Researcher: The target is a nucleotidyltransferase domain-containing protein from Halomonadaceae: MATDTPEPRITLHPHHRRVWVKIGDTLLADTTRAIELRERGYQLRQYIPREDVRMDLLSRSETVTQCPFKGDASYFSFGDQADVAWSYEQPLEGMEVIEVKLAFNAEFAS

The starting antibody Fv, numbered sequentially along each chain, is: VH: EVQLVQSGAEVKKPGASVKVSCKASGYTFTDYVVHWVRQAPGQGLEWIGGILALTDKTFYRRKFQGRVTMTADTSTSTVYMELSSLRSEDTAVYYCAREYETRGYFDYWGQGTLVTVSS VL: DVQVTQSPSSLSASVGDRVTITCRSSESVGDDYGFQLLSWYLHKPGKAPQLLIYEGSNRASGVPDRFSGSGSGTDFTLTISSLQPEDFATYYCQQPRKYPFTFGQGTKVEIK

Predicted starting complex, target first:
Amino acid sequence: MATDTPEPRITLHPHHRRVWVKIGDTLLADTTRAIELRERGYQLRQYIPREDVRMDLLSRSETVTQCPFKGDASYFSFGDQADVAWSYEQPLEGMEVIEVKLAFNAEFAS
Amino acid sequence: EVQLVQSGAEVKKPGASVKVSCKASGYTFTDYVVHWVRQAPGQGLEWIGGILALTDKTFYRRKFQGRVTMTADTSTSTVYMELSSLRSEDTAVYYCAREYETRGYFDYWGQGTLVTVSS
Amino acid sequence: DVQVTQSPSSLSASVGDRVTITCRSSESVGDDYGFQLLSWYLHKPGKAPQLLIYEGSNRASGVPDRFSGSGSGTDFTLTISSLQPEDFATYYCQQPRKYPFTFGQGTKVEIK
């Protein structure tokens, strides 16, 4: 029998296929350990462990945004390209698996 | 169908507090942020803050920080907004509104609660 | 804080007129997913606000097709193609890109 329980708004899934991120000629991230975040009404988003990101090429931005479900997002820039990535460094309960991982704007990722 | 039903009008003196309720029905109460917006006489709409009932996470506009408390009771699907240290400029119609998902727009609104602050 | 400014603050129009209201934000309201986070509401005295347009250009459920929204980044427009008697109201734009959520100061559309 089907359950009547609504599906969660957000689900998190280990993503074992290659995910890479390139801006211009620079490869900023390359991983097989992303966490795929699926959120109702939004496209899929890959959260990449910092070990697989060129963190040395990114700079912390003053931009912060708030998600009522994930927490506060901190932003990172690449050169003169502002706020190309974000991270939940103190995520809300239930989002711990994406803690400190980076997501990038979809136009840069593959 | 989605409904937000607010408590009735209130008359208060300066320095008092008011607590307005907003009872939700027709949707999964814990999935949505409920916001509070007010309109003082002759003024536009002003966002006060919001609460996500799932976690009790609140978001307050800075000018109300320290005077506003939002709470949620999941057993009754009701959100409350308490505003303390009332001043005459707090006279307004107060609305609760549901944010669609996390998309930032308010698809359903309560009927409004007039709060009058007068000496 | 993101400021949003509407123009004009009021206008007089007749039934059947085309009405255009603009909203300008102090910074881009485009989000990480490519959505333009700008909404329009209709508000009549004694009634709750009513959502008309969300995400820049999408009509809310039940909103007549004479209402349309356009724009991106910082510049947005609400258009009423043929004003009806029920459309005399105050219109507000709203940005939810960042907290605090902010509304424009409103545009009152009055019967001529």
């Amino acid at each position: 029998m089907a359950t009547d329980t609504p599906e969660p708004r957000i689900t998190l899934h280990p993503h074992h296929r290659r995910v890479w991120v390139k801006i211009g000629d620079t490869l900023l991230a390359d991983t097989t350990r992303a966490i795929e975040l699926r959120e109702r009404g939004y496209q899929l988003r890959q959260y990449i462990p910092r070990e697989d990101v060129r963190m040395d090429l990114l700079s912390r931005s003053e931009t912060v945004t708030q998600c009522p479900f994930k927490g506060d997002a901190s932003y990172f820039s690449f050169g003169d390209q502002a706020d190309v990535a974000w991270s939940y460094e103190q995520p809300l309960e239930g989002m711990e698996v994406i803690e400190v991982k980076l997501a990038f704007n979809a136009e840069f990722a593959s | 169908e989605v409904q937000l039903v607010q408590s009735g009008a209130e008359v208060k003196k300066p320095g008092a507090s008011v607590k307005v309720s907003c009872k939700a029905s027709g949707y999964t109460f814990t999935d949505y942020v409920v916001h509070w917006v007010r309109q003082a006489p002759g003024q536009g709409l002003e966002w006060i803050g919001g609460i996500l009932a799932l976690t009790d996470k609140t978001f307050y506009r800075r000018k109300f920080q320290g005077r506003v408390t939002m709470t949620a009771d999941t057993s009754t699907s009701t959100v409350y907004m308490e505003l303390s240290s009332l001043r005459s400029e707090d006279t307004a119609v107060y609305y609760c509104a549901r944010e669609y998902e996390t998309r930032g727009y308010f698809d359903y609104w309560g009927q409004g609660t007039l709060v009058t602050v007068s000496s | 804080d993101v400021q949003v400014t509407q123009s004009p603050s009021s206008l007089s129009a007749s039934v059947g007129d085309r009405v255009t209201i603009t909203c300008r934000s102090s910074e881009s309201v485009g989000d990480d997913y490519g959505f333009q986070l700008l909404s329009w509401y209709l508000h009549k005295p004694g009634k709750a606000p009513q959502l008309l347009i969300y995400e820049g250009s999408n009509r809310a459920s039940g909103v007549p097709d004479r209402f349309s929204g356009s724009g991106s980044g910082t510049d947005f427009t609400l258009t009423i193609s043929s004003l009806q008697p029920e459309d005399f109201a105050t219109y507000y734009c709203q940005q939810p890109r960042k907290y605090p959520f902010t509304f424009g100061q409103g545009t009152k559309v009055e019967i001529k």

Modeller: All structures and outcomes here are computed predictions, not measurements.

Researcher: What does light R97T, in CDR-L3, do?

Modeller: It ranks worse than the starting design, which remains our reference, the best design so far. Threonine replaces a long, positive side chain with a short, neutral one. Neither design has a reliable placement on the target, so contacts cannot explain the difference.

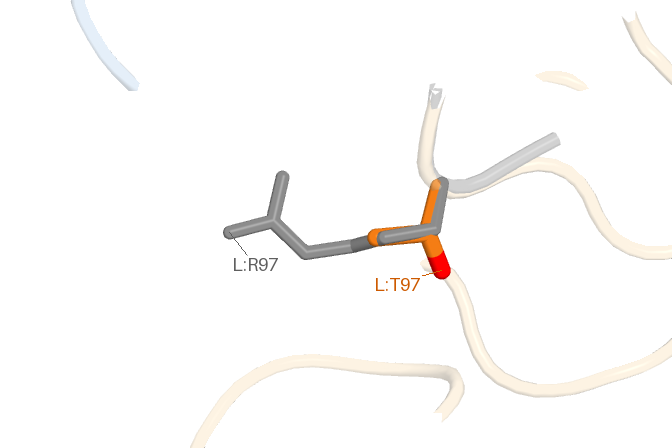
Light R97T, with the old binder overlaid on the new pose, shows the old side chain in gray and the new in orange, while target residues, blue in close-ups, are too distant to appear. These views use one predicted model apiece and draw its polar contacts as dashes; the discussion ignores those that don't recur across predictions.

Researcher: How about heavy T28M/E101Q?

Modeller: The pair is computed to be unfavorable and is not kept. It adds a hydrophobic side chain to CDR-H1 and removes a negative charge from CDR-H3. The binding geometry is uncertain before and after, and neither substitution can be blamed alone.

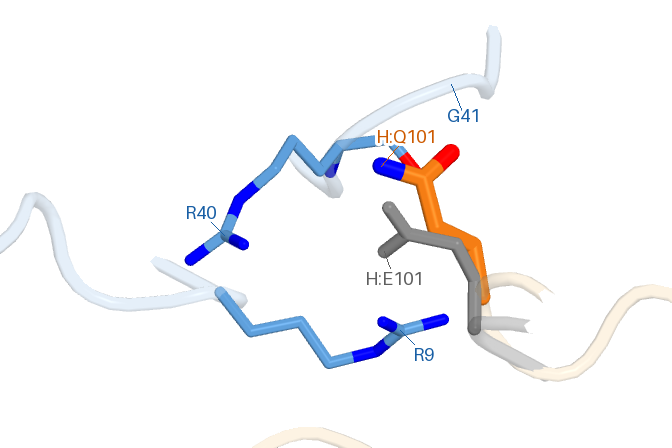
Heavy E101Q is shown with target R9, R40 and G41.

Researcher: And heavy D31T, in CDR-H1?

Modeller: It is expected to reduce affinity, so the aspartate stays. Its negative charge may be useful, but without a trustworthy model of either complex, that is only an inference.

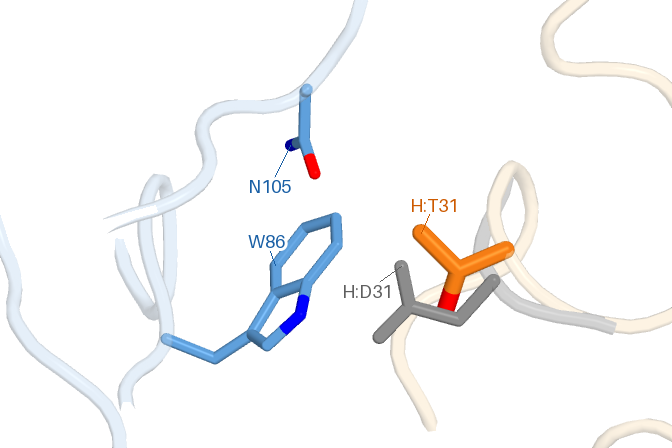
Heavy D31T appears with target W86 and N105, the old binder overlaid on the new pose.

Researcher: What happens with heavy V33W/F59S?

Modeller: This variant scores below the reference and is set aside. CDR-H1 gains a bulky aromatic side chain while CDR-H2 loses one. How the antibody sits on the target is still unresolved, so the cause is unclear.

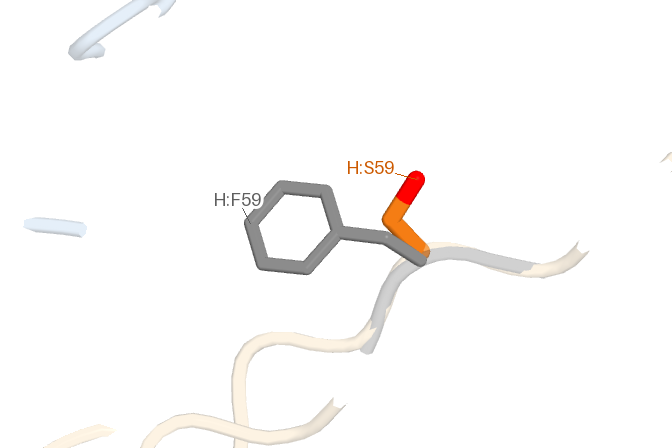
Heavy F59S is shown with the old binder overlaid on the new pose and no target residue near enough to draw.

Researcher: What about light D32G, in CDR-L1?

Modeller: It is predicted to boost binding greatly and becomes the reference. The complex now has a well-defined arrangement, in which the backbone of light G32 hydrogen bonds to target R45. Glycine has no side chain and allows backbone angles that other residues resist, so it may let the loop settle against the target. Removing the charge could also help.

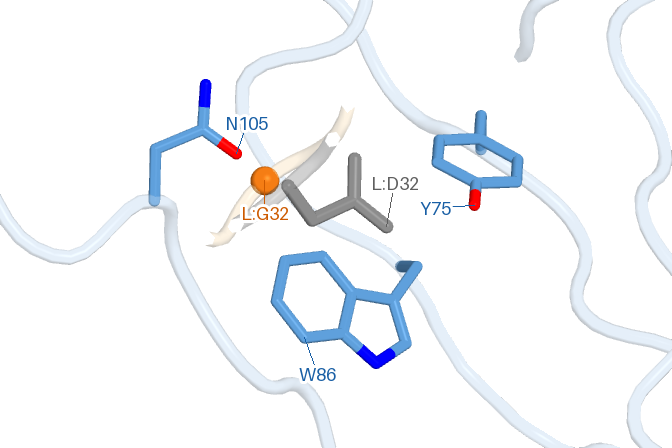
Light D32G is shown with target Y75, W86 and N105.

Researcher: With that glycine in place, how does heavy Y32D/L52Y fare?

Modeller: It ranks far worse, and the reference stands. Beforehand, heavy L52 in CDR-H2 rests against target P68 and F69, while heavy Y32 in CDR-H1 has no consistent partner on the target. Afterward, the antibody cannot be placed reliably. Tyrosine might crowd the hydrophobic patch, or aspartate might disturb its own loop, but the pair does not separate these possibilities.

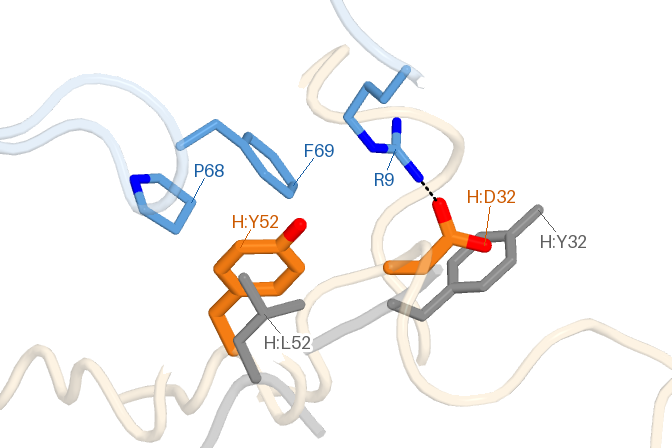
Heavy Y32D/L52Y appears with target R9, P68 and F69.

Researcher: What does heavy D31E/E101D do?

Modeller: It scores about level with the reference and is not adopted. With either acid, heavy position 31 makes a backbone hydrogen bond to target R9 and a salt bridge to target R40. The shorter heavy D101 retains salt bridges to both arginines, though it stops packing against target R40. These flexible, positive side chains seem to accommodate acids of either length.

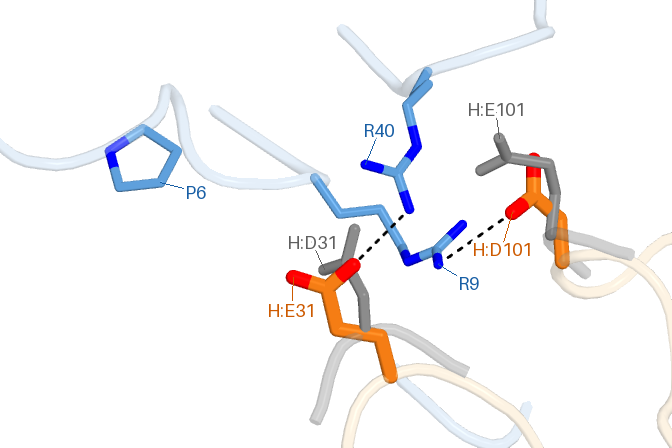
Heavy D31E/E101D is drawn with target P6, R9 and R40.

Researcher: And light R97Y/Y99N, in CDR-L3?

Modeller: Together they are expected to reduce affinity sharply, so neither is kept. In the reference, light R97 hydrogen bonds to target Y75, and light Y99 lies against target Q66, also reaching it with a backbone hydrogen bond. The variant has no dependable binding geometry. These contacts may help orient the antibody, although their separate contributions are unknown.

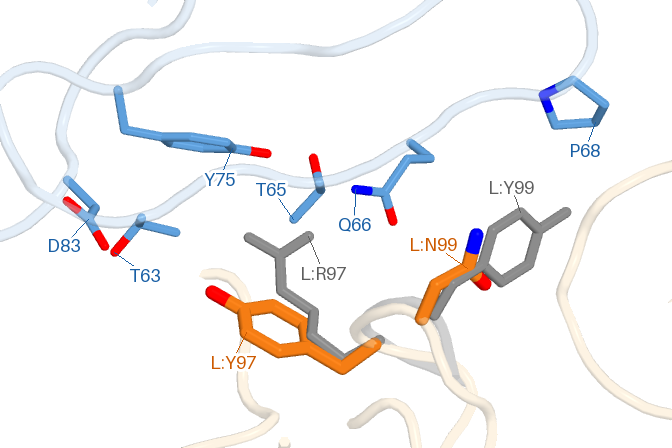
Light R97Y/Y99N is overlaid on the earlier design's pose, near target T65, Q66, P68 and Y75.

Researcher: How does heavy E101P with light Y99G compare?

Modeller: It scores far below the reference and is dropped. Proline removes the acid that pairs with target R9 and R40 and restricts the CDR-H3 backbone. Glycine removes the ring that meets target Q66. The placement again becomes uncertain, and either substitution, or both, could be responsible.

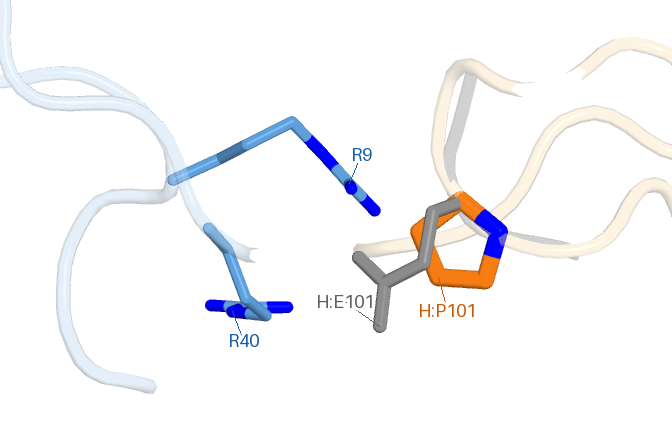
Heavy E101P is overlaid on the earlier design's pose, beside target R9 and R40.

Researcher: What about heavy T55L/K57R, in CDR-H2?

Modeller: This pair is computed to be favorable, and both are carried forward. Heavy T55 has no persistent target contact, whereas leucine brushes target P68, F69 and L92. Heavy K57 only grazes target L92, but arginine packs against target P68 and L92 and hydrogen bonds to the backbone of target C67 and P68. Elsewhere, light G32 gains a hydrogen bond with target A106, backbone to backbone. Leucine plausibly suits the nonpolar surface, and arginine offers several donors to backbone carbonyls, but the credit belongs to the pair.

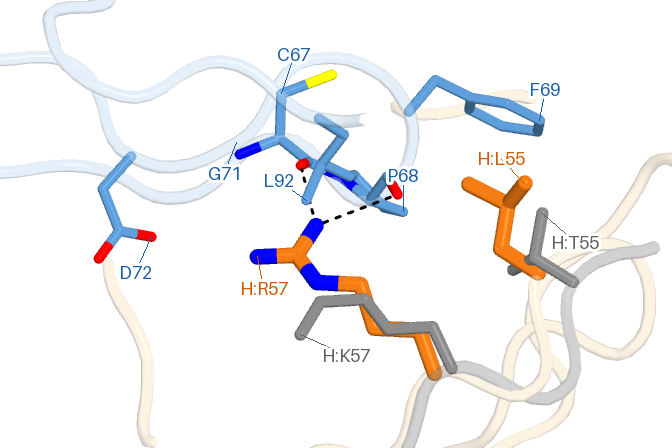
Heavy T55L/K57R is shown with target C67, P68, F69 and L92.

Researcher: What does heavy E101H do on that background?

Modeller: Predicted binding is essentially unchanged, so the reference keeps glutamate. Histidine gives up the salt bridges to target R9 and R40, but hydrogen bonds to target R9 and still packs against it. A negative charge therefore seems dispensable here when another polar contact takes its place.

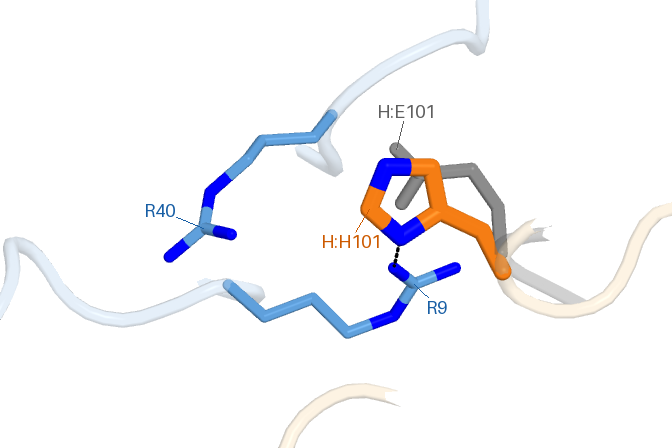
Heavy E101H appears beside target R9 and R40.

Researcher: And light Y33Q, in CDR-L1?

Modeller: It is predicted to diminish binding severely, so tyrosine stays. Light Y33 nestles against target Y42, Q43, R45 and W86, with a backbone hydrogen bond to target Q43. Glutamine reaches only target R45, through packing and a hydrogen bond. Light F35 also loses its contact with target Y42, and heavy E101 its salt bridge to target R40. The broad aromatic ring probably fills a site that glutamine cannot, steadying the interface around it.

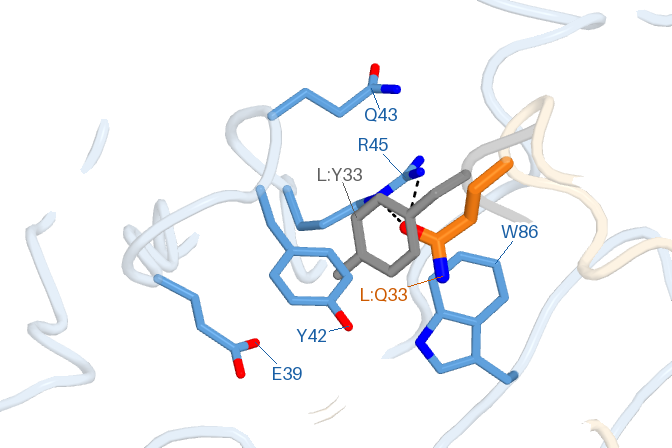
Light Y33Q is drawn with target E39, Y42, Q43, R45 and W86.

Researcher: How does light G30K/G32Q fare?

Modeller: It ranks better and becomes the reference. Light position 30 has no stable target contact as either glycine or lysine. Light Q32 trades the backbone bond with target A106 for a hydrogen bond to target Y75 and packing against target W86, while light Y33 loses its backbone bond to target Q43. These mixed changes do not reveal which substitution helps.

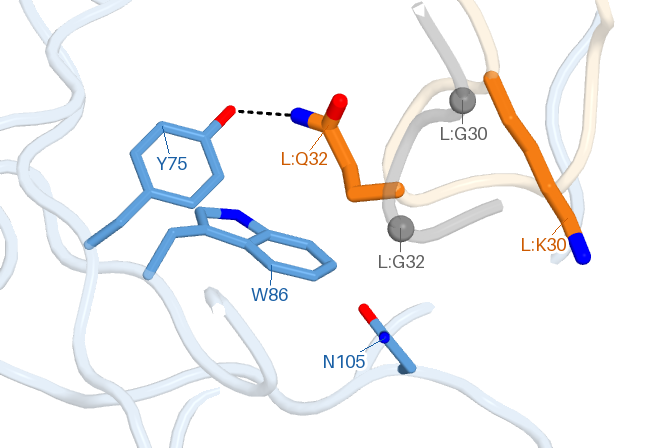
Light G30K/G32Q is shown with target Y75, W86 and N105.

Researcher: What happens with light Q32G, leaving the lysine in place?

Modeller: It is expected to enhance affinity and is kept. The glutamine's contacts with target Y75 and W86 go, and the backbone bond to target A106 returns, so extra side-chain contacts need not mean a better fit. This variant differs from the reference before light G30K/G32Q only by light K30, which points to the lysine as the helpful member of that pair. Here it forms a salt bridge with target E107.

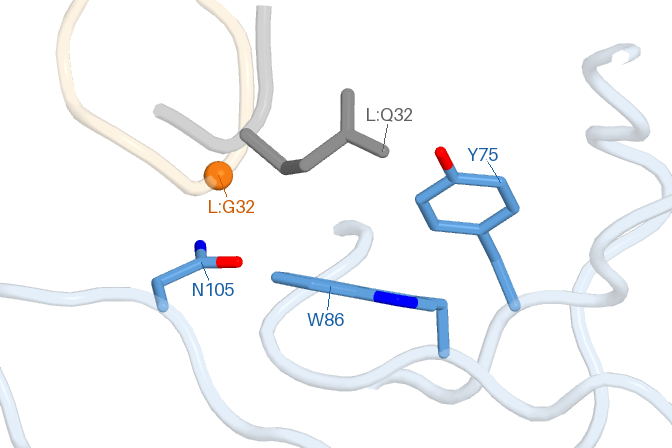
Light Q32G appears with target Y75, W86 and N105.

Researcher: Which design ranks best overall?

Modeller: The one carrying heavy T55L/K57R and light G30K/D32G, which ranks far better than the start and has a confidently predicted interface: VH: EVQLVQSGAEVKKPGASVKVSCKASGYTFTDYVVHWVRQAPGQGLEWIGGILALLDRTFYRRKFQGRVTMTADTSTSTVYMELSSLRSEDTAVYYCAREYETRGYFDYWGQGTLVTVSS VL: DVQVTQSPSSLSASVGDRVTITCRSSESVKDGYGFQLLSWYLHKPGKAPQLLIYEGSNRASGVPDRFSGSGSGTDFTLTISSLQPEDFATYYCQQPRKYPFTFGQGTKVEIK

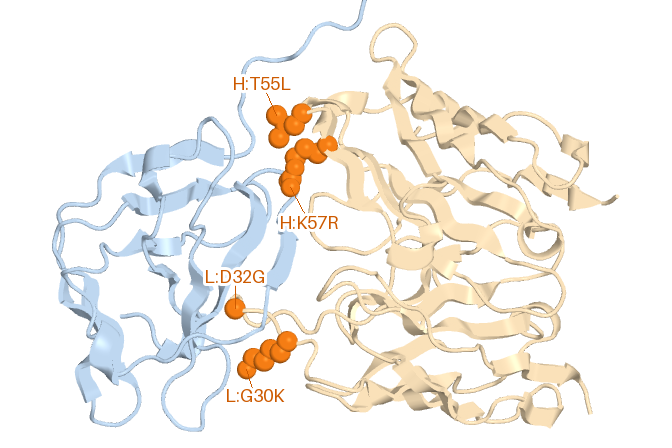
The whole complex shows the target in pale blue and the binder in pale orange, with side chains that differ from the start as orange spheres.

Researcher: So what does this target want from a binder?

Modeller: In CDR-L1, the predictions favor glycine at light 32, tyrosine at light 33 against target Y42, R45 and W86, and lysine at light 30 near target E107. Around target P68 and F69, they favor heavy L55 and R57 together, combining nonpolar packing with hydrogen bonds to the target backbone.

Other modelled contacts are less directly tested. Heavy V33, L52 and F59 cover target P68, while heavy T102, heavy R103 and light F35 meet target Y42. Light R97 and Y99 engage target Y75 and Q66, respectively. Acids at heavy 31 and 101 complement the target arginines, though histidine does about as well at heavy 101.

The clearest things to avoid are aspartate at light 32 and glutamine at light 33. The predictions also disfavor variants that replace heavy L52 or light Y99, but that evidence comes only from paired substitutions.